# Side-chain edits in an antibody Fv against the PpiC domain of SurA

How can a binder cover aromatic and aliphatic side chains when charged groups sit right beside them? Burying nonpolar surface usually pays, while taking water from a charge is costly unless a partner replaces it. This site on the PpiC domain of the chaperone SurA, from Colwellia psychrerythraea, posed both problems together.

Target sequence: VEEVKASHILIKPSIILSDEKAKSLLQGFLNQIDAGEATFEELAKEHSEGPTSVRGGDLGWADPKNYDPAFTEALATMKKGGYHKPFRSSFGWHIIKLED

Starting Fv: VH: QVQLVQSGAEVKKPGASVKVSCKAFGYDFTYYTIHWVRQAPGQGLEWVGWIDPYNGKTNYAQKFQGRVTMTRDTSISTAYMELSRLRSDDTAVYYCARNAPIDYTPGIWGQGTMVTVSS VL: DIQMTQSPSSVSASVGDRVTIACRASESINSDLNWYQQRPGKAPQLLIYAASTLQSGVPSRFSGSGSGTDFTLTINSLQPEDFATYYCQQSKRSPFTFGGGTKLEIK

Structure prediction before any mutation:
Amino acid sequence: VEEVKASHILIKPSIILSDEKAKSLLQGFLNQIDAGEATFEELAKEHSEGPTSVRGGDLGWADPKNYDPAFTEALATMKKGGYHKPFRSSFGWHIIKLED
Amino acid sequence: QVQLVQSGAEVKKPGASVKVSCKAFGYDFTYYTIHWVRQAPGQGLEWVGWIDPYNGKTNYAQKFQGRVTMTRDTSISTAYMELSRLRSDDTAVYYCARNAPIDYTPGIWGQGTMVTVSS
Amino acid sequence: DIQMTQSPSSVSASVGDRVTIACRASESINSDLNWYQQRPGKAPQLLIYAASTLQSGVPSRFSGSGSGTDFTLTINSLQPEDFATYYCQQSKRSPFTFGGGTKLEIK
Repeated sequence: VEEVKASHILIKPSIILSDEKAKSLLQGFLNQIDAGEATFEELAKEHSEGPTSVRGGDLGWADPKNYDPAFTEALATMKKGGYHKPFRSSFGWHIIKLED
Repeated sequence: QVQLVQSGAEVKKPGASVKVSCKAFGYDFTYYTIHWVRQAPGQGLEWVGWIDPYNGKTNYAQKFQGRVTMTRDTSISTAYMELSRLRSDDTAVYYCARNAPIDYTPGIWGQGTMVTVSS
Repeated sequence: DIQMTQSPSSVSASVGDRVTIACRASESINSDLNWYQQRPGKAPQLLIYAASTLQSGVPSRFSGSGSGTDFTLTINSLQPEDFATYYCQQSKRSPFTFGGGTKLEIK
């Protein structure tokens, strides 16, 4: 079993937050990270709607096949140290940081 | 293999306390929230609360606030639920459950612990 | 607290039938709705999460639908092993409340 170490930020669309706006918000987070204006961990703690928010989005080591299928597919396209663009899963919109 | 193994059945008198344990296997205990859910005989499921093993933060259903205490010991990957001032209507099977990786959905359940409160 | 109302409380059906179970939330929970199967004497098992996504290993005869406040679980071509009680649960916000359950009896 090949495990990965990843972190994520989850933004859930709602009646007041469209899919387009959720996606745009996450892209904005990536832009801030790229510009050195915020860290992934800081943005996760402030904005992520998943249970990992308190740990800066840290999912720990896990077999990627244990995740929601869209999340697994996203991880499969990534390289160590990289970020994934906003994508949708059953839970909402995500960005991922792959540490290994 | 991811598994939650709970302590054995308890028989208690009204006014006493009970402490149920839930030992985690097969994953990093501090990375997932542990929920506690109970089910009285012949009845439905009732959410009691959760504990985050990473920092010990808890969240209790209002009905149990003041009577329930959830704790954990990360050195042995074990969560605990203690319910005090027991009454006969606390008789139930108490389950622990671990959330799914990405959200608060209880996905992996322990086998349950029967707590019987009778005089 | 978000109240979850399940209907019917019980249903009798034959092998091969299609069964639909309803769950209604007292306020919008978007798609944060889970379905569980509980066989007699066993812990609940997750069937469906996020309203419509099947948990790994769950037979395709199970499906979920809905969003907002109204949700359904459908079992197509009912099998003898589907005799169980089914619960919905919202996972939008604490307390993560359950519906009252639907007991499915096989004729």

All structures were predicted, and each outcome came from comparing computed interfaces, so nothing was measured. Binder residues carry HC (heavy chain) or LC (light chain), and unprefixed residues belong to the target. Numbering is sequential along each chain. Every step started from the template, meaning the best design up to that point.

## Step 1: LC A50→Y

Binding-wise, the LC A50→Y variant was predicted to be impaired. The alanine, in CDR-L2, had rested against target S90, whereas the tyrosine variant could not be placed reliably. A large ring probably did not fit where a methyl group had, and the alanine stayed.

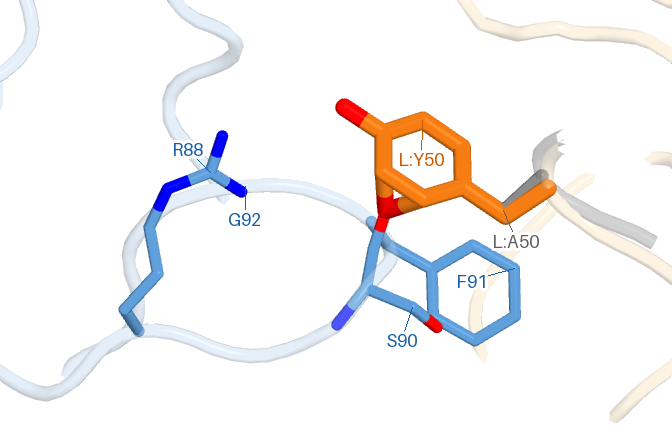
LC A50→Y, with the old side chain in gray, the new one in orange, and target R88, S90, F91 and G92 in blue. Throughout, dashed lines are the polar contacts of just the one model drawn; the text goes by what most predictions agree on, which may be fewer bonds.

## Step 2: HC T30→M

The binder with HC T30→M roughly matched the template in predicted binding. Both side chains only grazed target R55 from CDR-H1. A salt bridge appeared between HC D52 and R55 but brought no evident net benefit, so the edit was not kept.

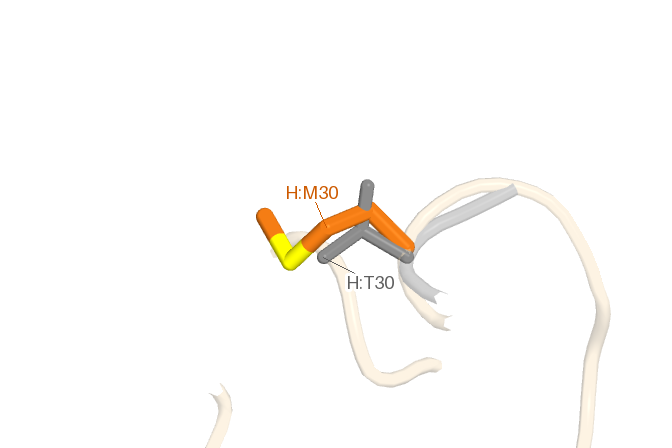
HC T30→M, with no target residue near enough to draw.

## Step 3: HC I102→L

In terms of predicted binding, HC I102→L was a large improvement over the template. This CDR-H3 isoleucine had sat among target H8, Y67, F71 and F91. Leucine retained those contacts and also reached L59. The two residues are isomers, so the likely explanation was shape: branching one carbon farther from the backbone seemed to fill this largely aromatic pocket better. The variant became the template.

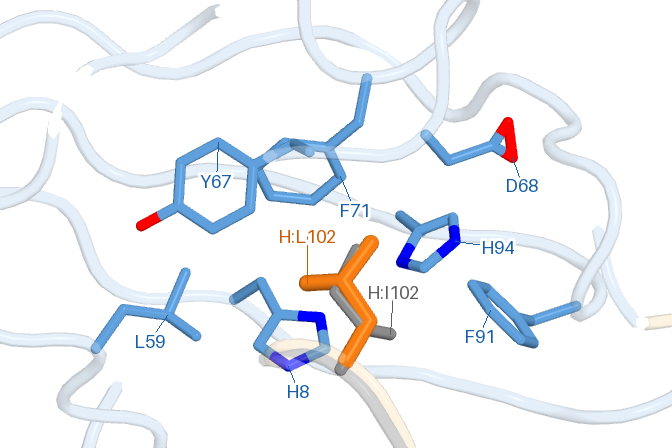
HC I102→L among target H8, L59, Y67, F71 and F91.

## Step 4: HC Y31→E

The HC Y31→E variant was one to drop, with far worse predicted binding. The CDR-H1 tyrosine had lain against target R55, D58, L59 and G60, hydrogen bonding to D58 and making a backbone hydrogen bond with R55. Glutamate gave no dependable complex. It plausibly sacrificed the ring's packing while bringing a negative charge close to D58.

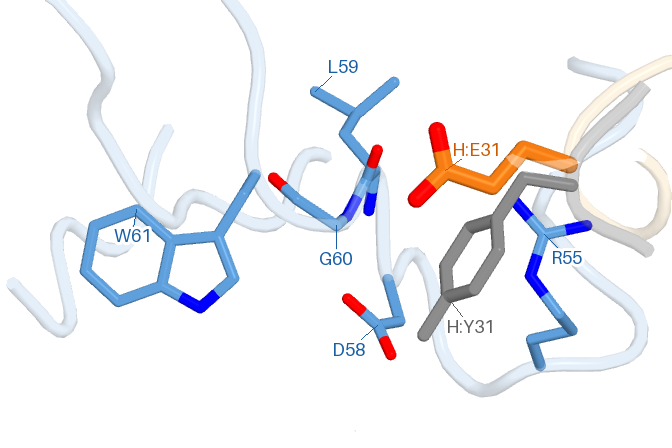
HC Y31→E laid onto the earlier design's pose, beside target R55, D58, L59, G60 and W61.

## Step 5: HC Y31→R

All told, the HC Y31→R variant was predicted to bind far more weakly. Arginine could in principle pair with target D58, but it could also repel R55, and the binding mode was again uncertain. Since both charges failed, the tyrosine's flat ring and hydroxyl probably mattered, and it was retained.

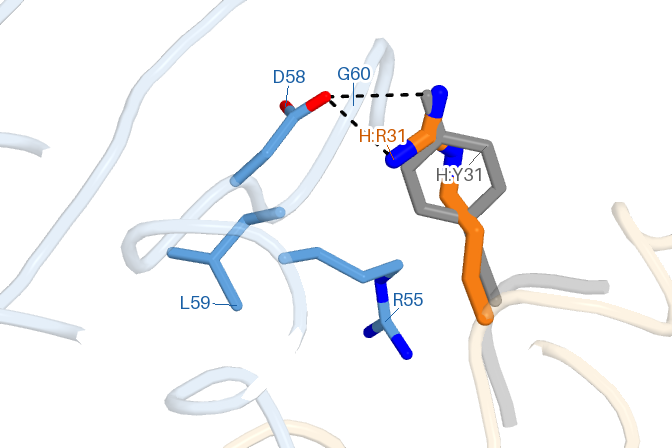
HC Y31→R beside target R55, D58, L59 and G60.

## Step 6: HC Y54→D

With HC Y54→D, interaction with the target was expected to be strongly disfavoured. This CDR-H2 tyrosine had covered target V54 and R55, and the variant found no convincing placement. Although its charge complements arginine, aspartate was presumably too short and polar to replace that broad contact.

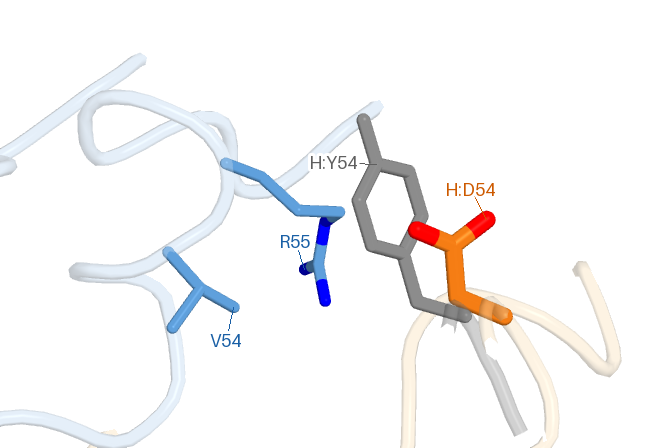
HC Y54→D next to target V54 and R55.

## Step 7: HC L102→W

Modelled binding was severely impaired in the HC L102→W variant. Leucine had fitted between target H8, L59, Y67, F71 and F91, but tryptophan left the complex poorly defined. The indole was probably too bulky for the pocket, however aromatic its lining.

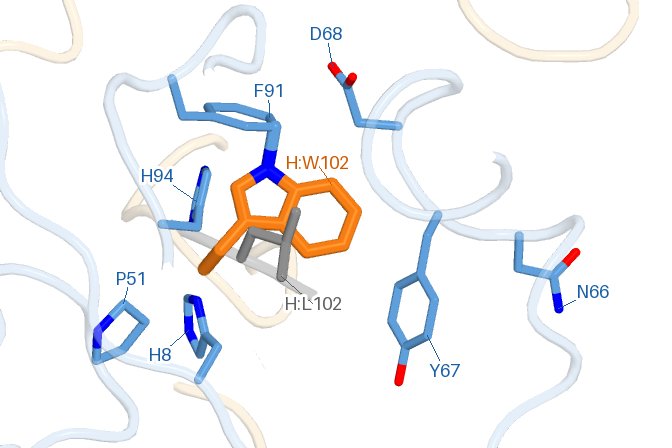
HC L102→W with target H8, P51, Y67, F91 and H94.

## Step 8: HC L102→V

The binder with HC L102→V fell far short of the template in predicted binding. Valine still met target H8, Y67, F71 and F91 but lost L59, just the pattern isoleucine had shown. This suggested that a short, β-branched side chain underfilled the pocket. Leucine stayed.

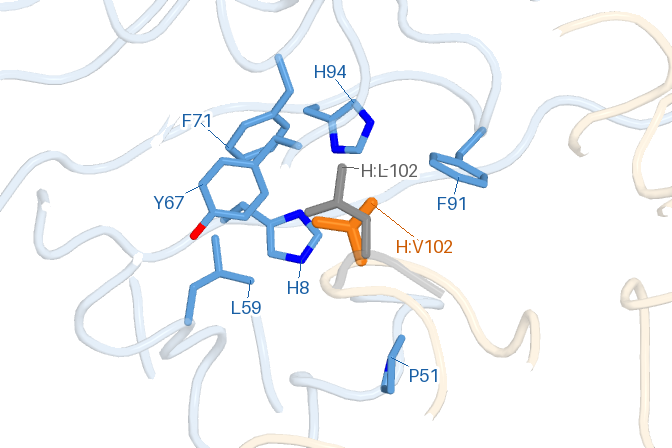
HC L102→V among target H8, L59, Y67, F71 and F91.

## Step 9: HC D103→L

In terms of computed binding, HC D103→L was a long step backward. The CDR-H3 aspartate had leaned on target F91, yet a greasier replacement yielded no trustworthy arrangement. With target K12 nearby, the carboxylate may have supplied useful charge complementarity, or it may have supported the loop's shape.

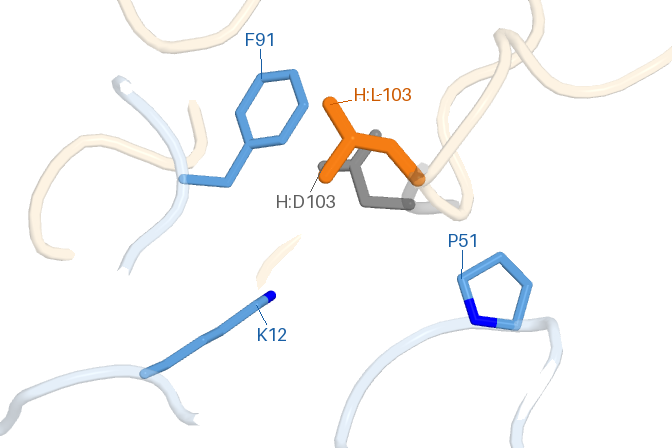
HC D103→L near target K12, P51 and F91.

## Step 10: LC S91→E

The LC S91→E variant was dropped, being predicted to bind worse. The CDR-L3 serine had only brushed target K12. Glutamate made no lasting target contact, and the salt bridge from LC D32 to K12 disappeared. An additional acid may have disturbed the existing pair.

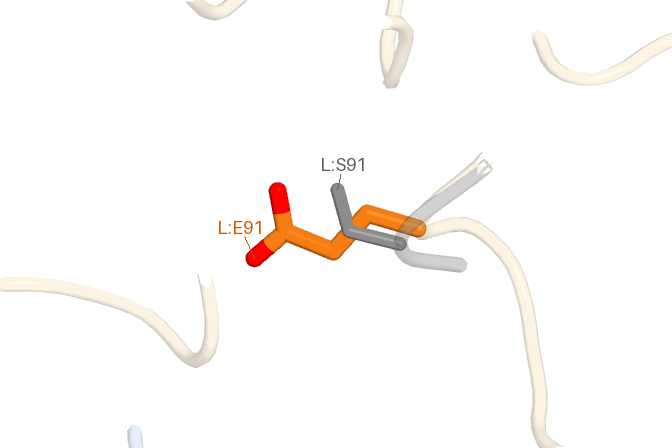
LC S91→E, with no target residue close enough to show.

## Step 11: HC T33→L

Overall, the HC T33→L variant was predicted to bind more strongly. Threonine in CDR-H1 had scarcely reached target P51, whereas leucine settled against it. A longer hydrocarbon side chain likely covered the nonpolar proline ring better. This edit joined HC L102 in the template.

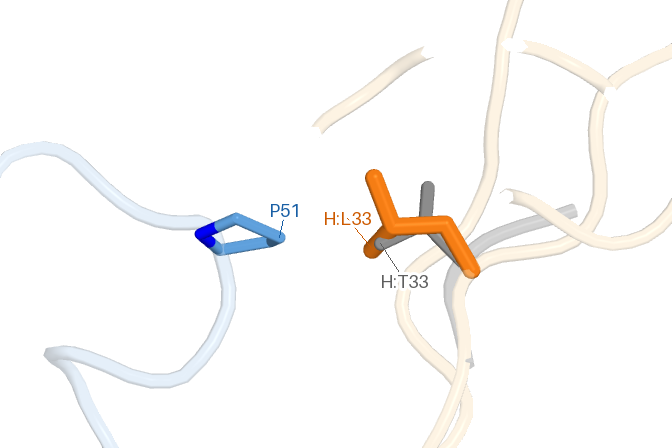
HC T33→L beside target P51.

## Step 12: LC Y49→N

Under LC Y49→N, interaction with the target was expected to be disfavoured. In the template, this framework tyrosine touched target F91 and hydrogen bonded to D68. Asparagine kept the F91 contact but lost the bond, probably for lack of reach. New packing between LC A50 and F91 did not compensate, and tyrosine stayed.

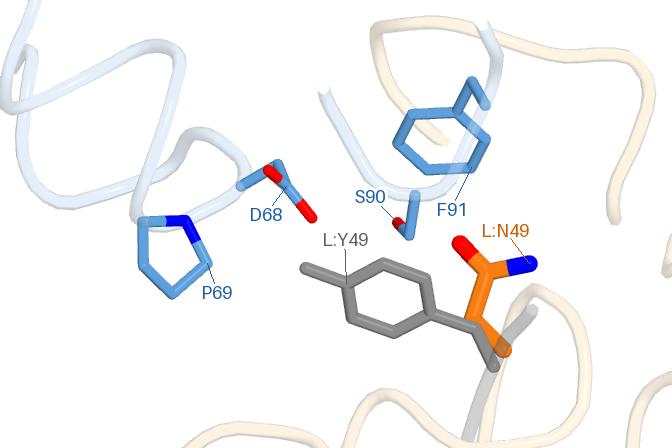
LC Y49→N with target D68, P69, S90 and F91.

## Step 13: HC L102→I

Binding-wise, the HC L102→I reversion was computed to be greatly impaired. Contact with target L59 vanished again, as did the hydrogen bonds from LC Y49 to D68 and from LC T53 to S90. The preference for leucine thus held alongside HC L33, and the fit in this pocket may have affected how the light chain sat.

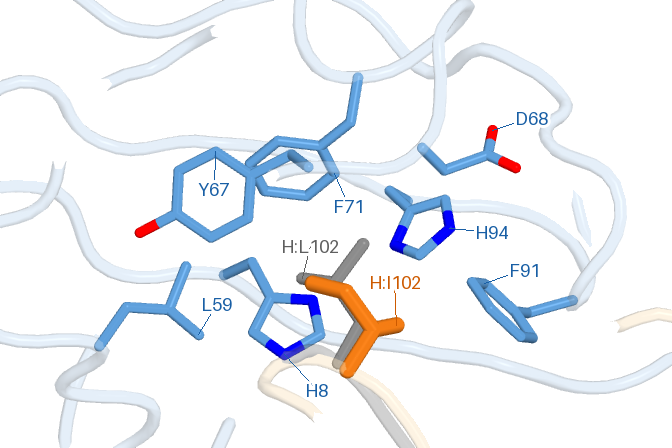
HC L102→I among target H8, L59, Y67, D68, F71 and F91.

## Step 14: HC Y104→F

The binder with HC Y104→F underperformed the template in predicted binding and was set aside. Either ring lay against target G50 and P51 from CDR-H3, so the contacts did not explain the cost of removing the hydroxyl.

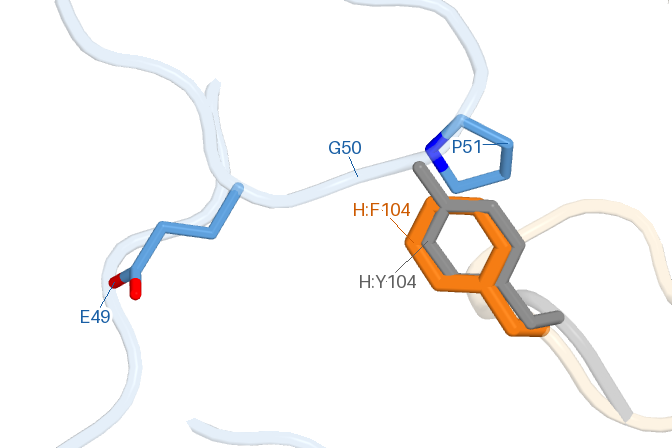
HC Y104→F next to target E49, G50 and P51.

## Step 15: HC A100→L

For predicted binding, HC A100→L was a major advance over the template. The CDR-H3 alanine had made no consistent target contact, and leucine itself only skimmed F91. Elsewhere, however, LC N30 gained packing against target S14, and LC Y49 against S90. The benefit may therefore have been indirect, with leucine bracing the loop or adjusting how the two chains met the target. The edit was carried forward.

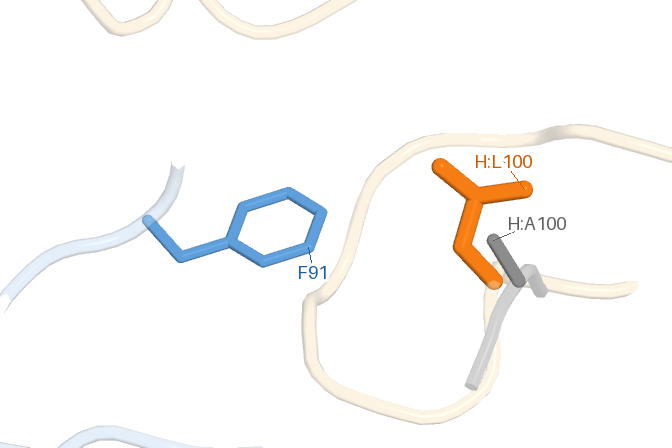
HC A100→L near target F91.

## Step 16: HC Y104→F alongside HC L100

On the updated template, HC Y104→F brought no clear gain or loss in predicted binding. Both rings again contacted target G50 and P51, and tyrosine was retained. The hydroxyl's value seemed to depend on the surrounding sequence, though the contacts did not show why.

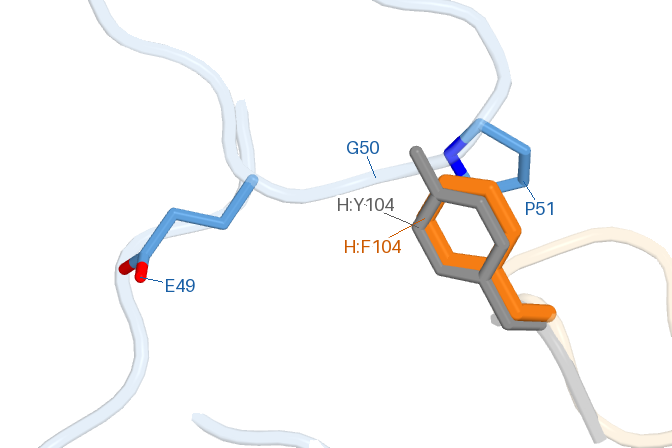
HC Y104→F with target E49, G50 and P51.

## The resulting Fv

The best design combined HC T33→L, HC A100→L and HC I102→L. It had a confidently modelled interface and was predicted to bind far better than the starting Fv.

Final Fv: VH: QVQLVQSGAEVKKPGASVKVSCKAFGYDFTYYLIHWVRQAPGQGLEWVGWIDPYNGKTNYAQKFQGRVTMTRDTSISTAYMELSRLRSDDTAVYYCARNLPLDYTPGIWGQGTMVTVSS VL: DIQMTQSPSSVSASVGDRVTIACRASESINSDLNWYQQRPGKAPQLLIYAASTLQSGVPSRFSGSGSGTDFTLTINSLQPEDFATYYCQQSKRSPFTFGGGTKLEIK

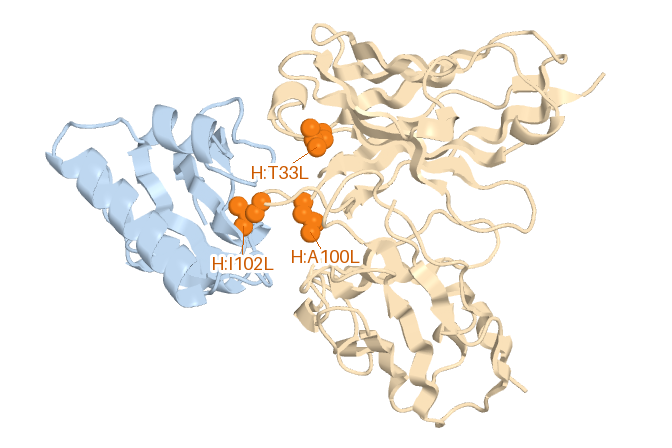
The whole final complex, with the target in pale blue, the binder in pale orange, and side chains that differ from the start as orange spheres.

## What this target wanted from a binder

The predictions favoured well-fitted nonpolar side chains. At HC 102, leucine suited the pocket of target H8, L59, Y67, F71 and F91 much better than isoleucine, valine or tryptophan. Leucine also helped at HC 33, against P51, and at HC 100, probably indirectly.

Around that core they favoured tyrosine at HC 31 along R55 and D58 to G60, at HC 54 over V54 and R55, and at LC 49 against D68, S90 and F91. HC 104 presented a ring to G50 and P51, with tyrosine the safer choice. In the final model, HC D103 and LC D32 both formed salt bridges with K12, and LC T53 hydrogen bonded to S90.

The predictions argued against swapping HC Y31 or HC Y54 for charged residues, shortening LC Y49, putting a bulky ring at LC 50, making HC D103 hydrophobic, or adding another acid near K12 at LC 91.